# Mutating a minibinder against a VOC family protein

Target, a VOC family protein from Gammaproteobacteria: MKAGIHYAFHHFGIPLQDGTPEGSFSEKAGMYTADNPGKFRVQWHRFTHDSPLHPLLKTVPHVAFKVNSLSAAIEGEEIILGPYEPIDGYRVAVINDAGVPIELIENDIVR

Starting binder: MARRRRDRELSPREFERVFREFERLMDRYGDRLDTDEGAEALLAFFRRYADMQAGLAAVIERYGRRHR

Predicted complex (target, then binder):
Amino acid sequence: MKAGIHYAFHHFGIPLQDGTPEGSFSEKAGMYTADNPGKFRVQWHRFTHDSPLHPLLKTVPHVAFKVNSLSAAIEGEEIILGPYEPIDGYRVAVINDAGVPIELIENDIVR
Amino acid sequence: MARRRRDRELSPREFERVFREFERLMDRYGDRLDTDEGAEALLAFFRRYADMQAGLAAVIERYGRRHR
Repeated sequence: MKAGIHYAFHHFGIPLQDGTPEGSFSEKAGMYTADNPGKFRVQWHRFTHDSPLHPLLKTVPHVAFKVNSLSAAIEGEEIILGPYEPIDGYRVAVINDAGVPIELIENDIVR
Repeated sequence: MARRRRDRELSPREFERVFREFERLMDRYGDRLDTDEGAEALLAFFRRYADMQAGLAAVIERYGRRHR
């Protein structure tokens, strides 16, 4: 974790290899996402055969944190996805931290 | 990297042990996951069990169902 950056838990991401795709679909990621919005948020991801996502994202559970500065949080890290803005005001990147995919989110949507 | 990682299956006894470890982690840090200590505890757990992808996923899923 980086000095001066704050990390707040956002969700767990679980890649699933079997079963029927459920939830919202991302065409760019080739990925379906179903979620459990309870206290301990879990997202289940299923992938199309031709999904361009990094193999770690398709095979290893990830933890996602909201951060106060995405650019600072990713500095010097191995980026495996993004940075990109899937919706306005919601910037995302995923880094590889010694084999652990960590999703980093900067969300300035107050409006 | 993916080519250097080995999927490790958990026996039922190992699964219960890892599940209890996750429960203890969440008992201790579940109300303060927005602190540096809470985030580091989550990262340490994921790093420790990163080589057992299906097992880790199952632990988290079971926890989510039991603690909604």

All structures and binding outcomes here come from computation, not measurement.

## 1. F46R

Problem: Is the binder mutation F46R expected to enhance or reduce affinity?

Solution: Expected to reduce it sharply, so the starting design remains the current lead. In helix 2, F46 rests against target F12, P61, H62, V63 and V100. The variant cannot be placed reliably, suggesting that this sequence cannot accommodate a charge in place of the ring on that largely nonpolar patch.

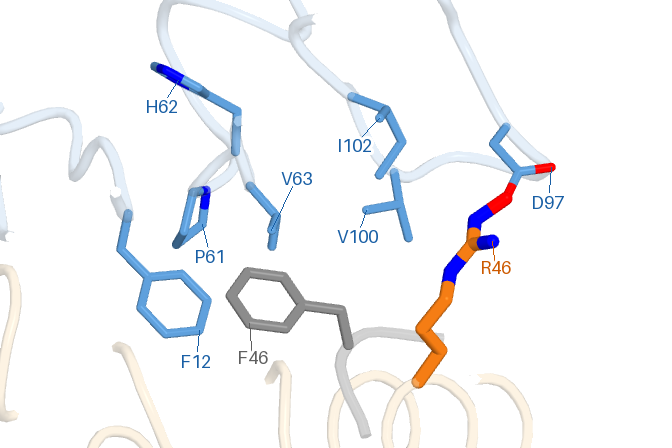
F46R near target F12, P61, V63 and V100, with the old side chain gray, the new one orange and target residues blue. Here and below, any dashes link polar atoms that lie close in one sampled model; the text follows the consensus of the predictions, so the two can differ.

## 2. D36W

Problem: Characterise the predicted effect of D36W on binding.

Solution: Very unfavourable, and the lead stands. Binder D36, in helix 2, touches target M1. With tryptophan, no dependable binding mode emerges; the bulky ring may fit poorly where a small acid sat.

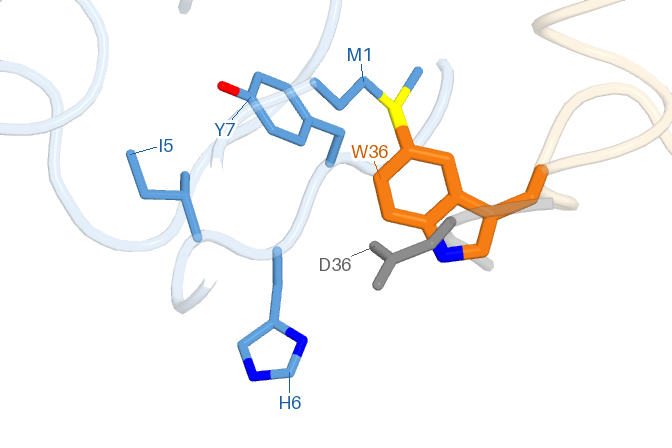
D36W near target M1, I5, H6 and Y7.

## 3. Y63M

Problem: Up, down or flat: predicted binding after Y63M?

Solution: Up, and this variant becomes the current lead. In helix 3, methionine keeps tyrosine's contact with target F40, while binder Q53 gains a hydrogen bond to the backbone of target G99. A flexible, nonpolar side chain may settle against F40 more easily.

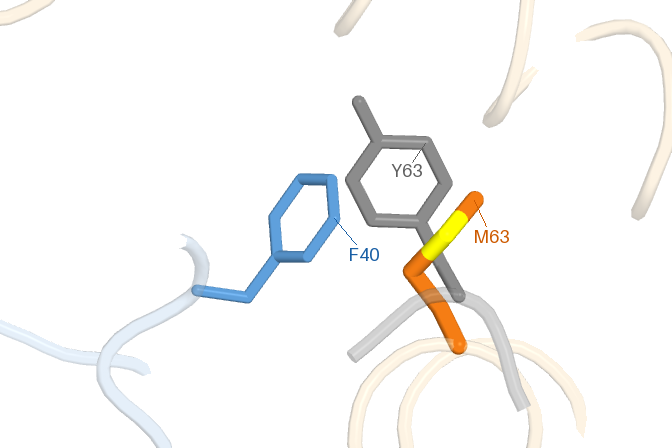
Y63M beside target F40.

## 4. R5E, D34E, E40M

Problem: Are R5E, D34E and E40M together neutral for predicted binding?

Solution: No, they are highly detrimental and are discarded. Binder loop residue R5 has no lasting target contact, loop residue D34 grazes target Y7, A8 and F9, and E40 in helix 2 meets target M1. The variant's placement is uncertain, and no single mutation can be blamed.

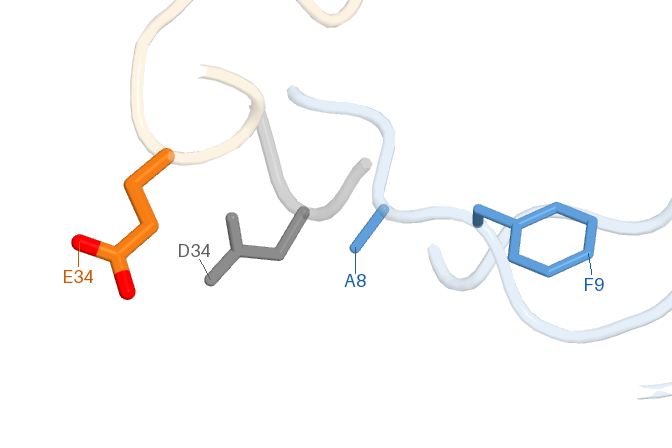
D34E near target A8 and F9, with the variant laid onto the earlier design's pose.

## 5. R3H, R5K, D36G

Problem: Are R3H, R5K and D36G expected to enhance or reduce affinity?

Solution: Expected to reduce it greatly; the lead is unchanged. Binder loop positions 3 and 5 make no persistent contact before or after. In the current lead, D36 touches target M1 and hydrogen-bonds to H6 and the Y7 backbone, whereas glycine only brushes M1. Binder E61 gains target W44, but binder M26, L42 and Q53 lose target F12, F65 and G99, respectively. The missing aspartate is a plausible cause, though it is not isolated.

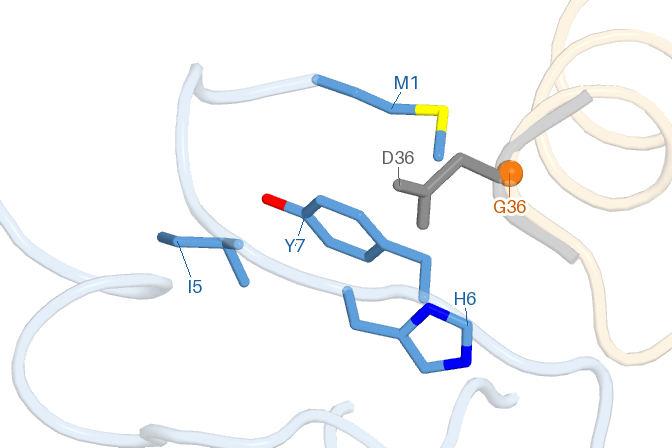
D36G near target M1, I5, H6 and Y7.

## 6. P12E, L42M, F46R

Problem: Characterise the predicted effect of P12E, L42M and F46R together.

Solution: Favourable: binding is modelled to improve, and all three enter the lead. Binder position 12, in helix 1, has no lasting contact either way. In helix 2, M42 keeps target F9 and F12 but gives up F65. Binder R46 loses target F12 and H62, yet lies along P61, V63 and V100 and hydrogen-bonds to the P61 backbone. Binder F22, L33 and A39 gain target F40, R41 and A8, respectively, while binder M26, Q53 and L56 lose target F12, G99 and P61.

Arginine offers both a nonpolar stem and a hydrogen-bonding tip. The contrast with variant 1 suggests that its value depends on the rest of the binder.

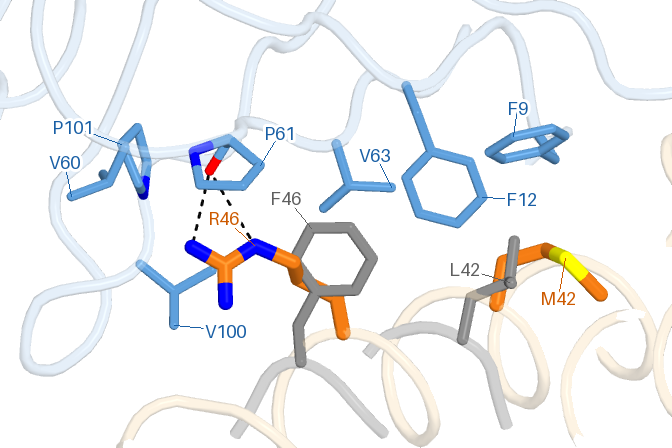
F46R and L42M near target F9, F12, P61, V63 and V100.

## 7. M42L, R46F, M63Y

Problem: Up, down or flat: predicted binding after M42L, R46F and M63Y?

Solution: Far down, so the lead stays. These reversions leave only P12E. Binder L42 adds target V63, F46 regains target F12 and H62, and Y63 still meets target F40. Binder L56 recovers target P61, but the hydrogen bond from position 46 disappears, as do the recent gains at binder F22, L33 and A39. Evidently P12E alone cannot sustain the improvement.

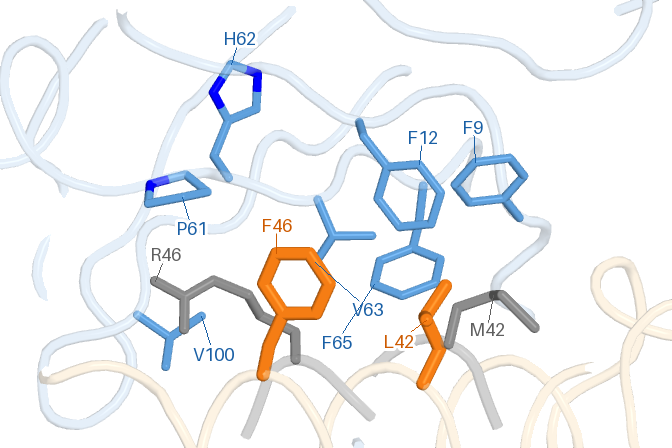
R46F and M42L near target F9, F12, P61, H62 and V63.

## 8. R46S

Problem: Is R46S neutral for predicted binding?

Solution: No, it is strongly detrimental and is dropped. Serine loses the hydrogen bond to target P61 and only skims F12, V63 and V100; binder A57 also loses target I14. Serine is probably too short to cover this patch or reach its backbone.

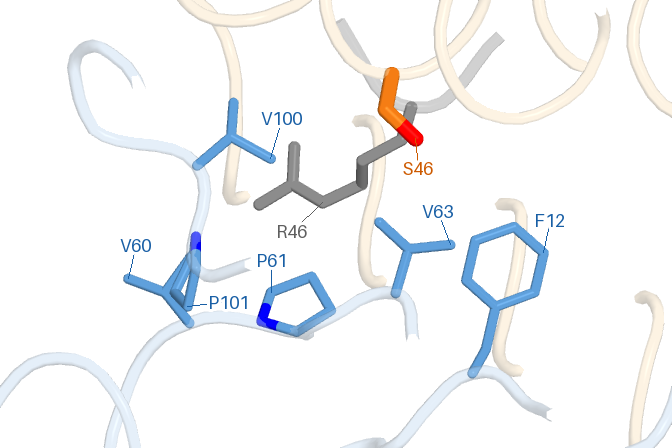
R46S near target F12, P61, V63 and V100.

## 9. F22Y, D36S, E61D

Problem: Are F22Y, D36S and E61D expected to enhance or reduce affinity?

Solution: Expected to reduce it substantially; none is kept. Binder F22, in helix 1, contacts target F12 and F40, D36 bonds to target H6 and Y7, and E61 in helix 3 touches target W44. The variant has no trustworthy placement. An added hydroxyl among aromatic rings, a lost carboxylate or a shortened acid could each contribute.

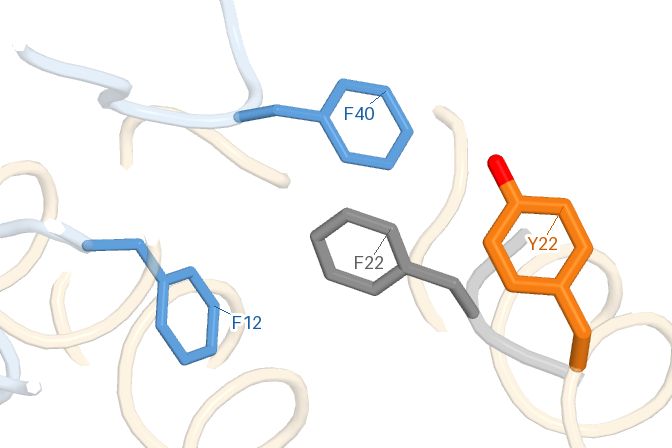
F22Y near target F12 and F40, with the variant laid onto the earlier design's pose.

## 10. L43V, Y49H, G64E

Problem: Characterise the predicted effect of L43V, Y49H and G64E.

Solution: Very unfavourable, leaving the lead in place. In helix 2, binder L43 meets target F65 and I102, while Y49 has no regular partner. In helix 3, the G64 backbone hydrogen-bonds to target N36. The new complex is poorly defined. Valine may fall short of leucine's partners, or glutamate may crowd glycine's close approach.

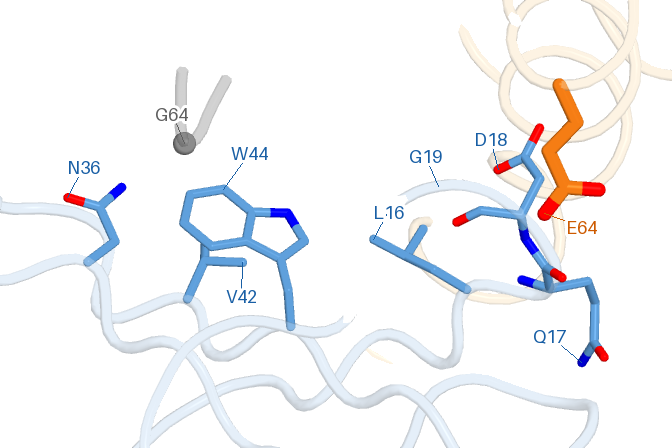
G64E near target L16, N36, V42 and W44, with the variant laid onto the earlier design's pose.

## 11. M26H

Problem: Up, down or flat: predicted binding after M26H?

Solution: Steeply down, and the lead keeps M26. This helix 1 methionine leans on target F40. With histidine the binder finds no convincing position, perhaps because a rigid, polar ring cannot mould itself to F40.

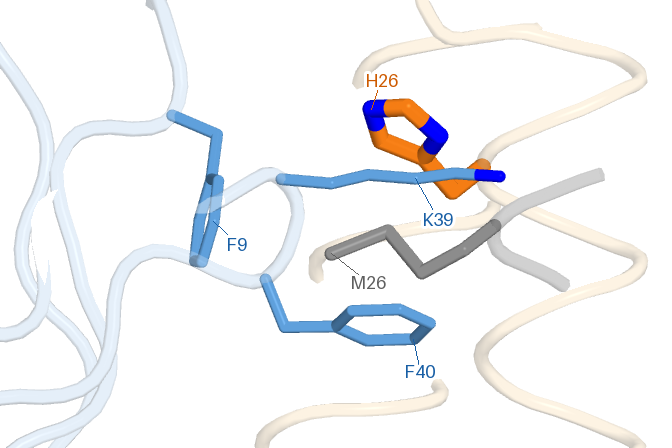
M26H near target F9, K39 and F40, with the variant laid onto the earlier design's pose.

## 12. F22W

Problem: Is F22W neutral as far as predicted binding goes?

Solution: No, it is severely detrimental and is not adopted. Binder F22 touches both target F12 and F40, and tryptophan leaves the docking unresolved. Aromatic character alone seems insufficient: the site may need phenylalanine's size and wholly nonpolar ring.

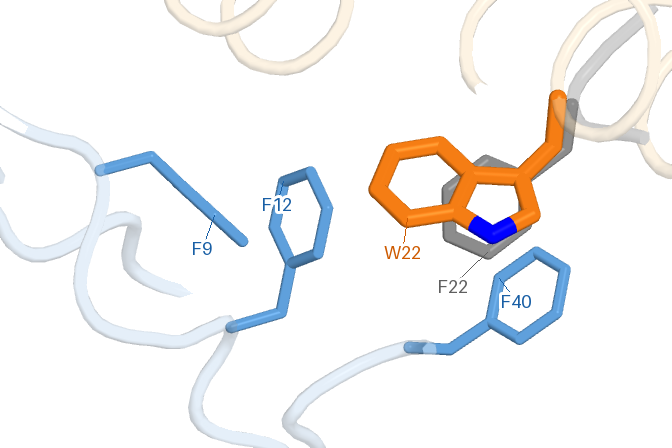
F22W near target F9, F12 and F40, with the variant laid onto the earlier design's pose.

## 13. R68Q

Problem: Is R68Q expected to enhance or reduce affinity?

Solution: Expected to reduce it sharply, so R68 stays. The binder's last residue only grazes target D35, N36, G38 and W44, yet the variant cannot be positioned reliably. Losing a positive charge near D35 might matter, but such light contacts do not explain so large an effect.

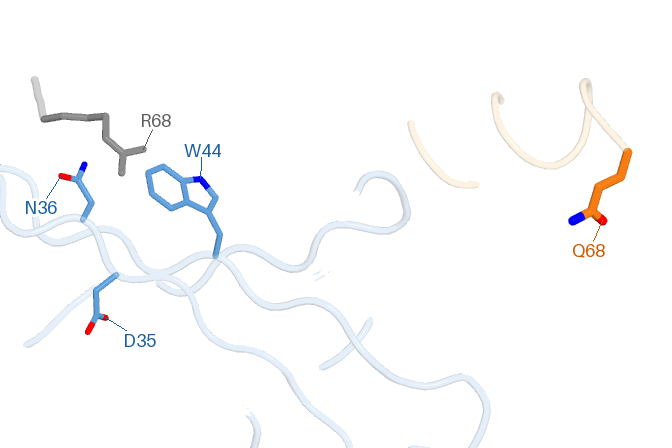
R68Q near target D35, N36 and W44, with the variant laid onto the earlier design's pose.

## 14. D36E, R46F, Q53E

Problem: Characterise the predicted effect of D36E, R46F and Q53E.

Solution: Strongly unfavourable; the lead carries on. No clear binding mode survives. The mutations lengthen the acid bonded to target H6 and Y7, remove the side chain that donates a hydrogen bond to target P61, and put a charge in helix 3 where Q53 touches target V60. Their effects cannot be separated.

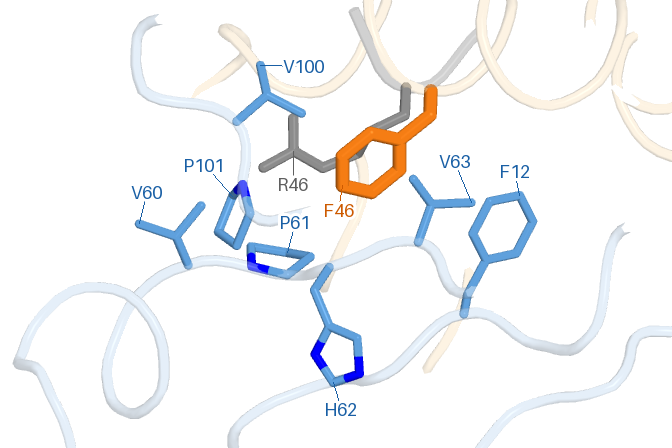
R46F near target F12, P61, H62, V63 and V100.

## 15. F22H, D34T, E40K

Problem: Up, down or flat: predicted binding after F22H, D34T and E40K?

Solution: Far down, and all are discarded. The variant's position is doubtful. Histidine brings polarity to the contact with target F12 and F40. Binder D34 lightly touches target Y7, A8 and R41, and E40 just reaches target M1, so position 22 is a reasonable but unproven suspect.

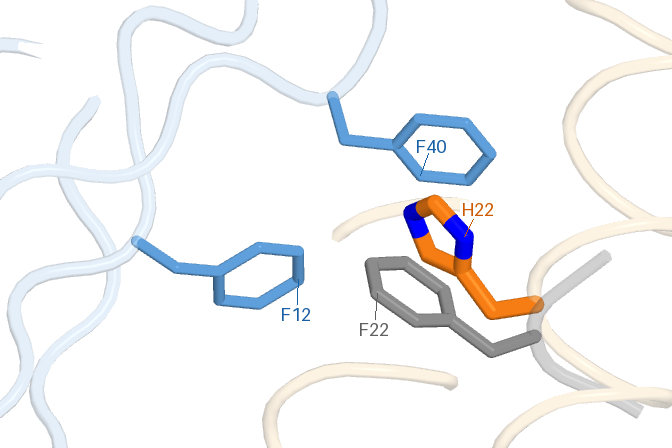
F22H near target F12 and F40, with the variant laid onto the earlier design's pose.

## 16. D36A, M42E, Q53N

Problem: Are D36A, M42E and Q53N together neutral for predicted binding?

Solution: No, they are very detrimental, and the lead holds. The complex is left uncertain. Alanine lacks aspartate's hydrogen-bonding group for target H6 and Y7, glutamate puts a charge where M42 meets target F9 and F12, and asparagine has less reach toward target V60. Any of these could hurt.

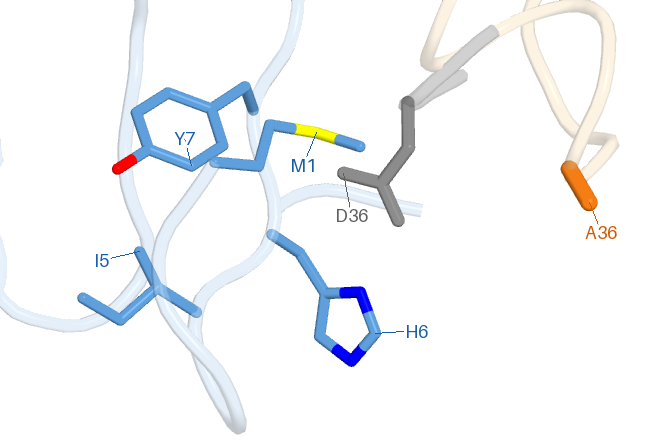
D36A near target M1, H6 and Y7, with the variant laid onto the earlier design's pose.

## 17. L33M

Problem: Is L33M expected to enhance or reduce affinity?

Solution: Expected to reduce it greatly, so L33 remains. This binder loop residue nestles against target F9 and R41 and forms a backbone-to-backbone hydrogen bond with F9. Methionine yields no dependable placement. Leucine's branched shape may help hold the loop where that bond can form.

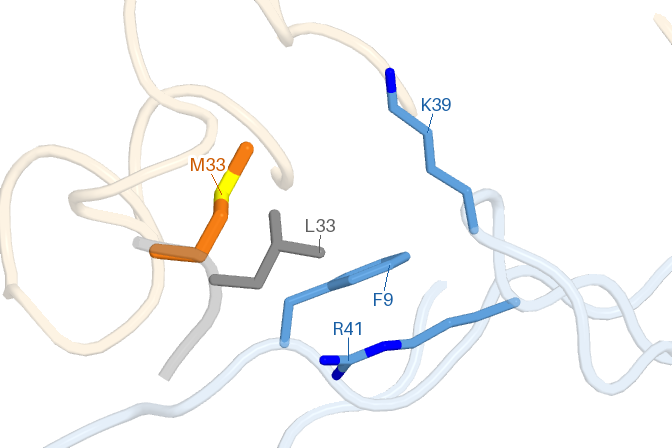
L33M near target F9, K39 and R41, with the variant laid onto the earlier design's pose.

## 18. M52E

Problem: Characterise the predicted effect of M52E on binding.

Solution: Highly favourable, and the variant becomes the lead. Neither residue at this binder loop position makes lasting target contact, and binder E61 loses target W44, so the contacts do not explain the gain. Glutamate may suit the loop or the binder's charge balance better.

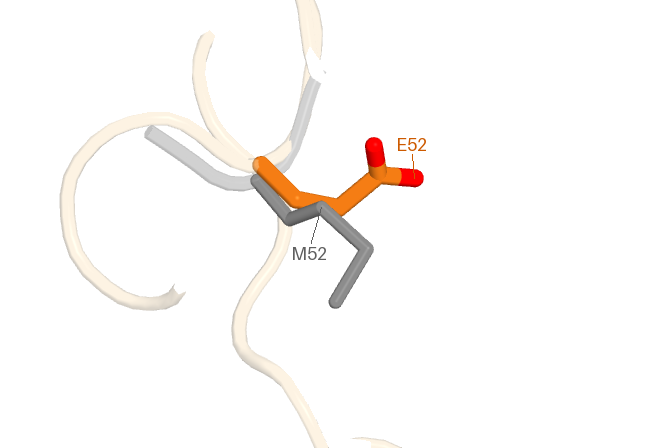
M52E, with no target residue close enough to be drawn.

## What the predictions favour

Variant 18 is the best design overall. It carries P12E, L42M, F46R, M52E and Y63M, has a confidently modelled interface and is predicted to bind far better than the start.

Final binder: MARRRRDRELSEREFERVFREFERLMDRYGDRLDTDEGAEAMLAFRRRYADEQAGLAAVIERMGRRHR

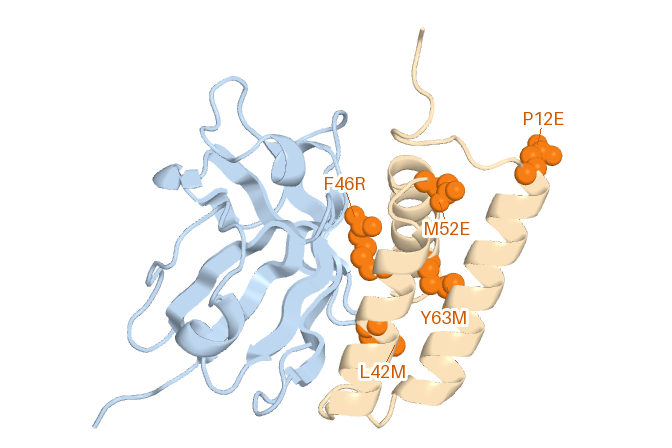
The final complex, with the target pale blue, the binder pale orange and side chains that differ from the start as orange spheres.

The predictions favour nonpolar side chains over the target's aromatic residues. Binder F22, M26 and M63 gather around target F40, while F22, M42 and I60 cover target F12. Binder L33 and M42 meet target F9, and L43 meets target F65 and I102.

Polar anchors complete the interface. Binder D36 bonds to target H6 and Y7, and the backbones of binder L33 and G64 bond to target F9 and N36. Binder D34 and R47 form salt bridges with target R41 and D97, respectively. At binder position 46, arginine is favoured for covering target V63 and V100 while bonding to P61, but only as tested alongside E12, M42 and M63. Away from the interface, glutamate is preferred to methionine at position 52.

The predictions argue against larger or more polar rings at binder position 22, histidine at 26, methionine at 33, serine at 46 and glutamine at 68. They also discourage replacing D36: every variant that does so fares far worse, although only tryptophan is tested alone.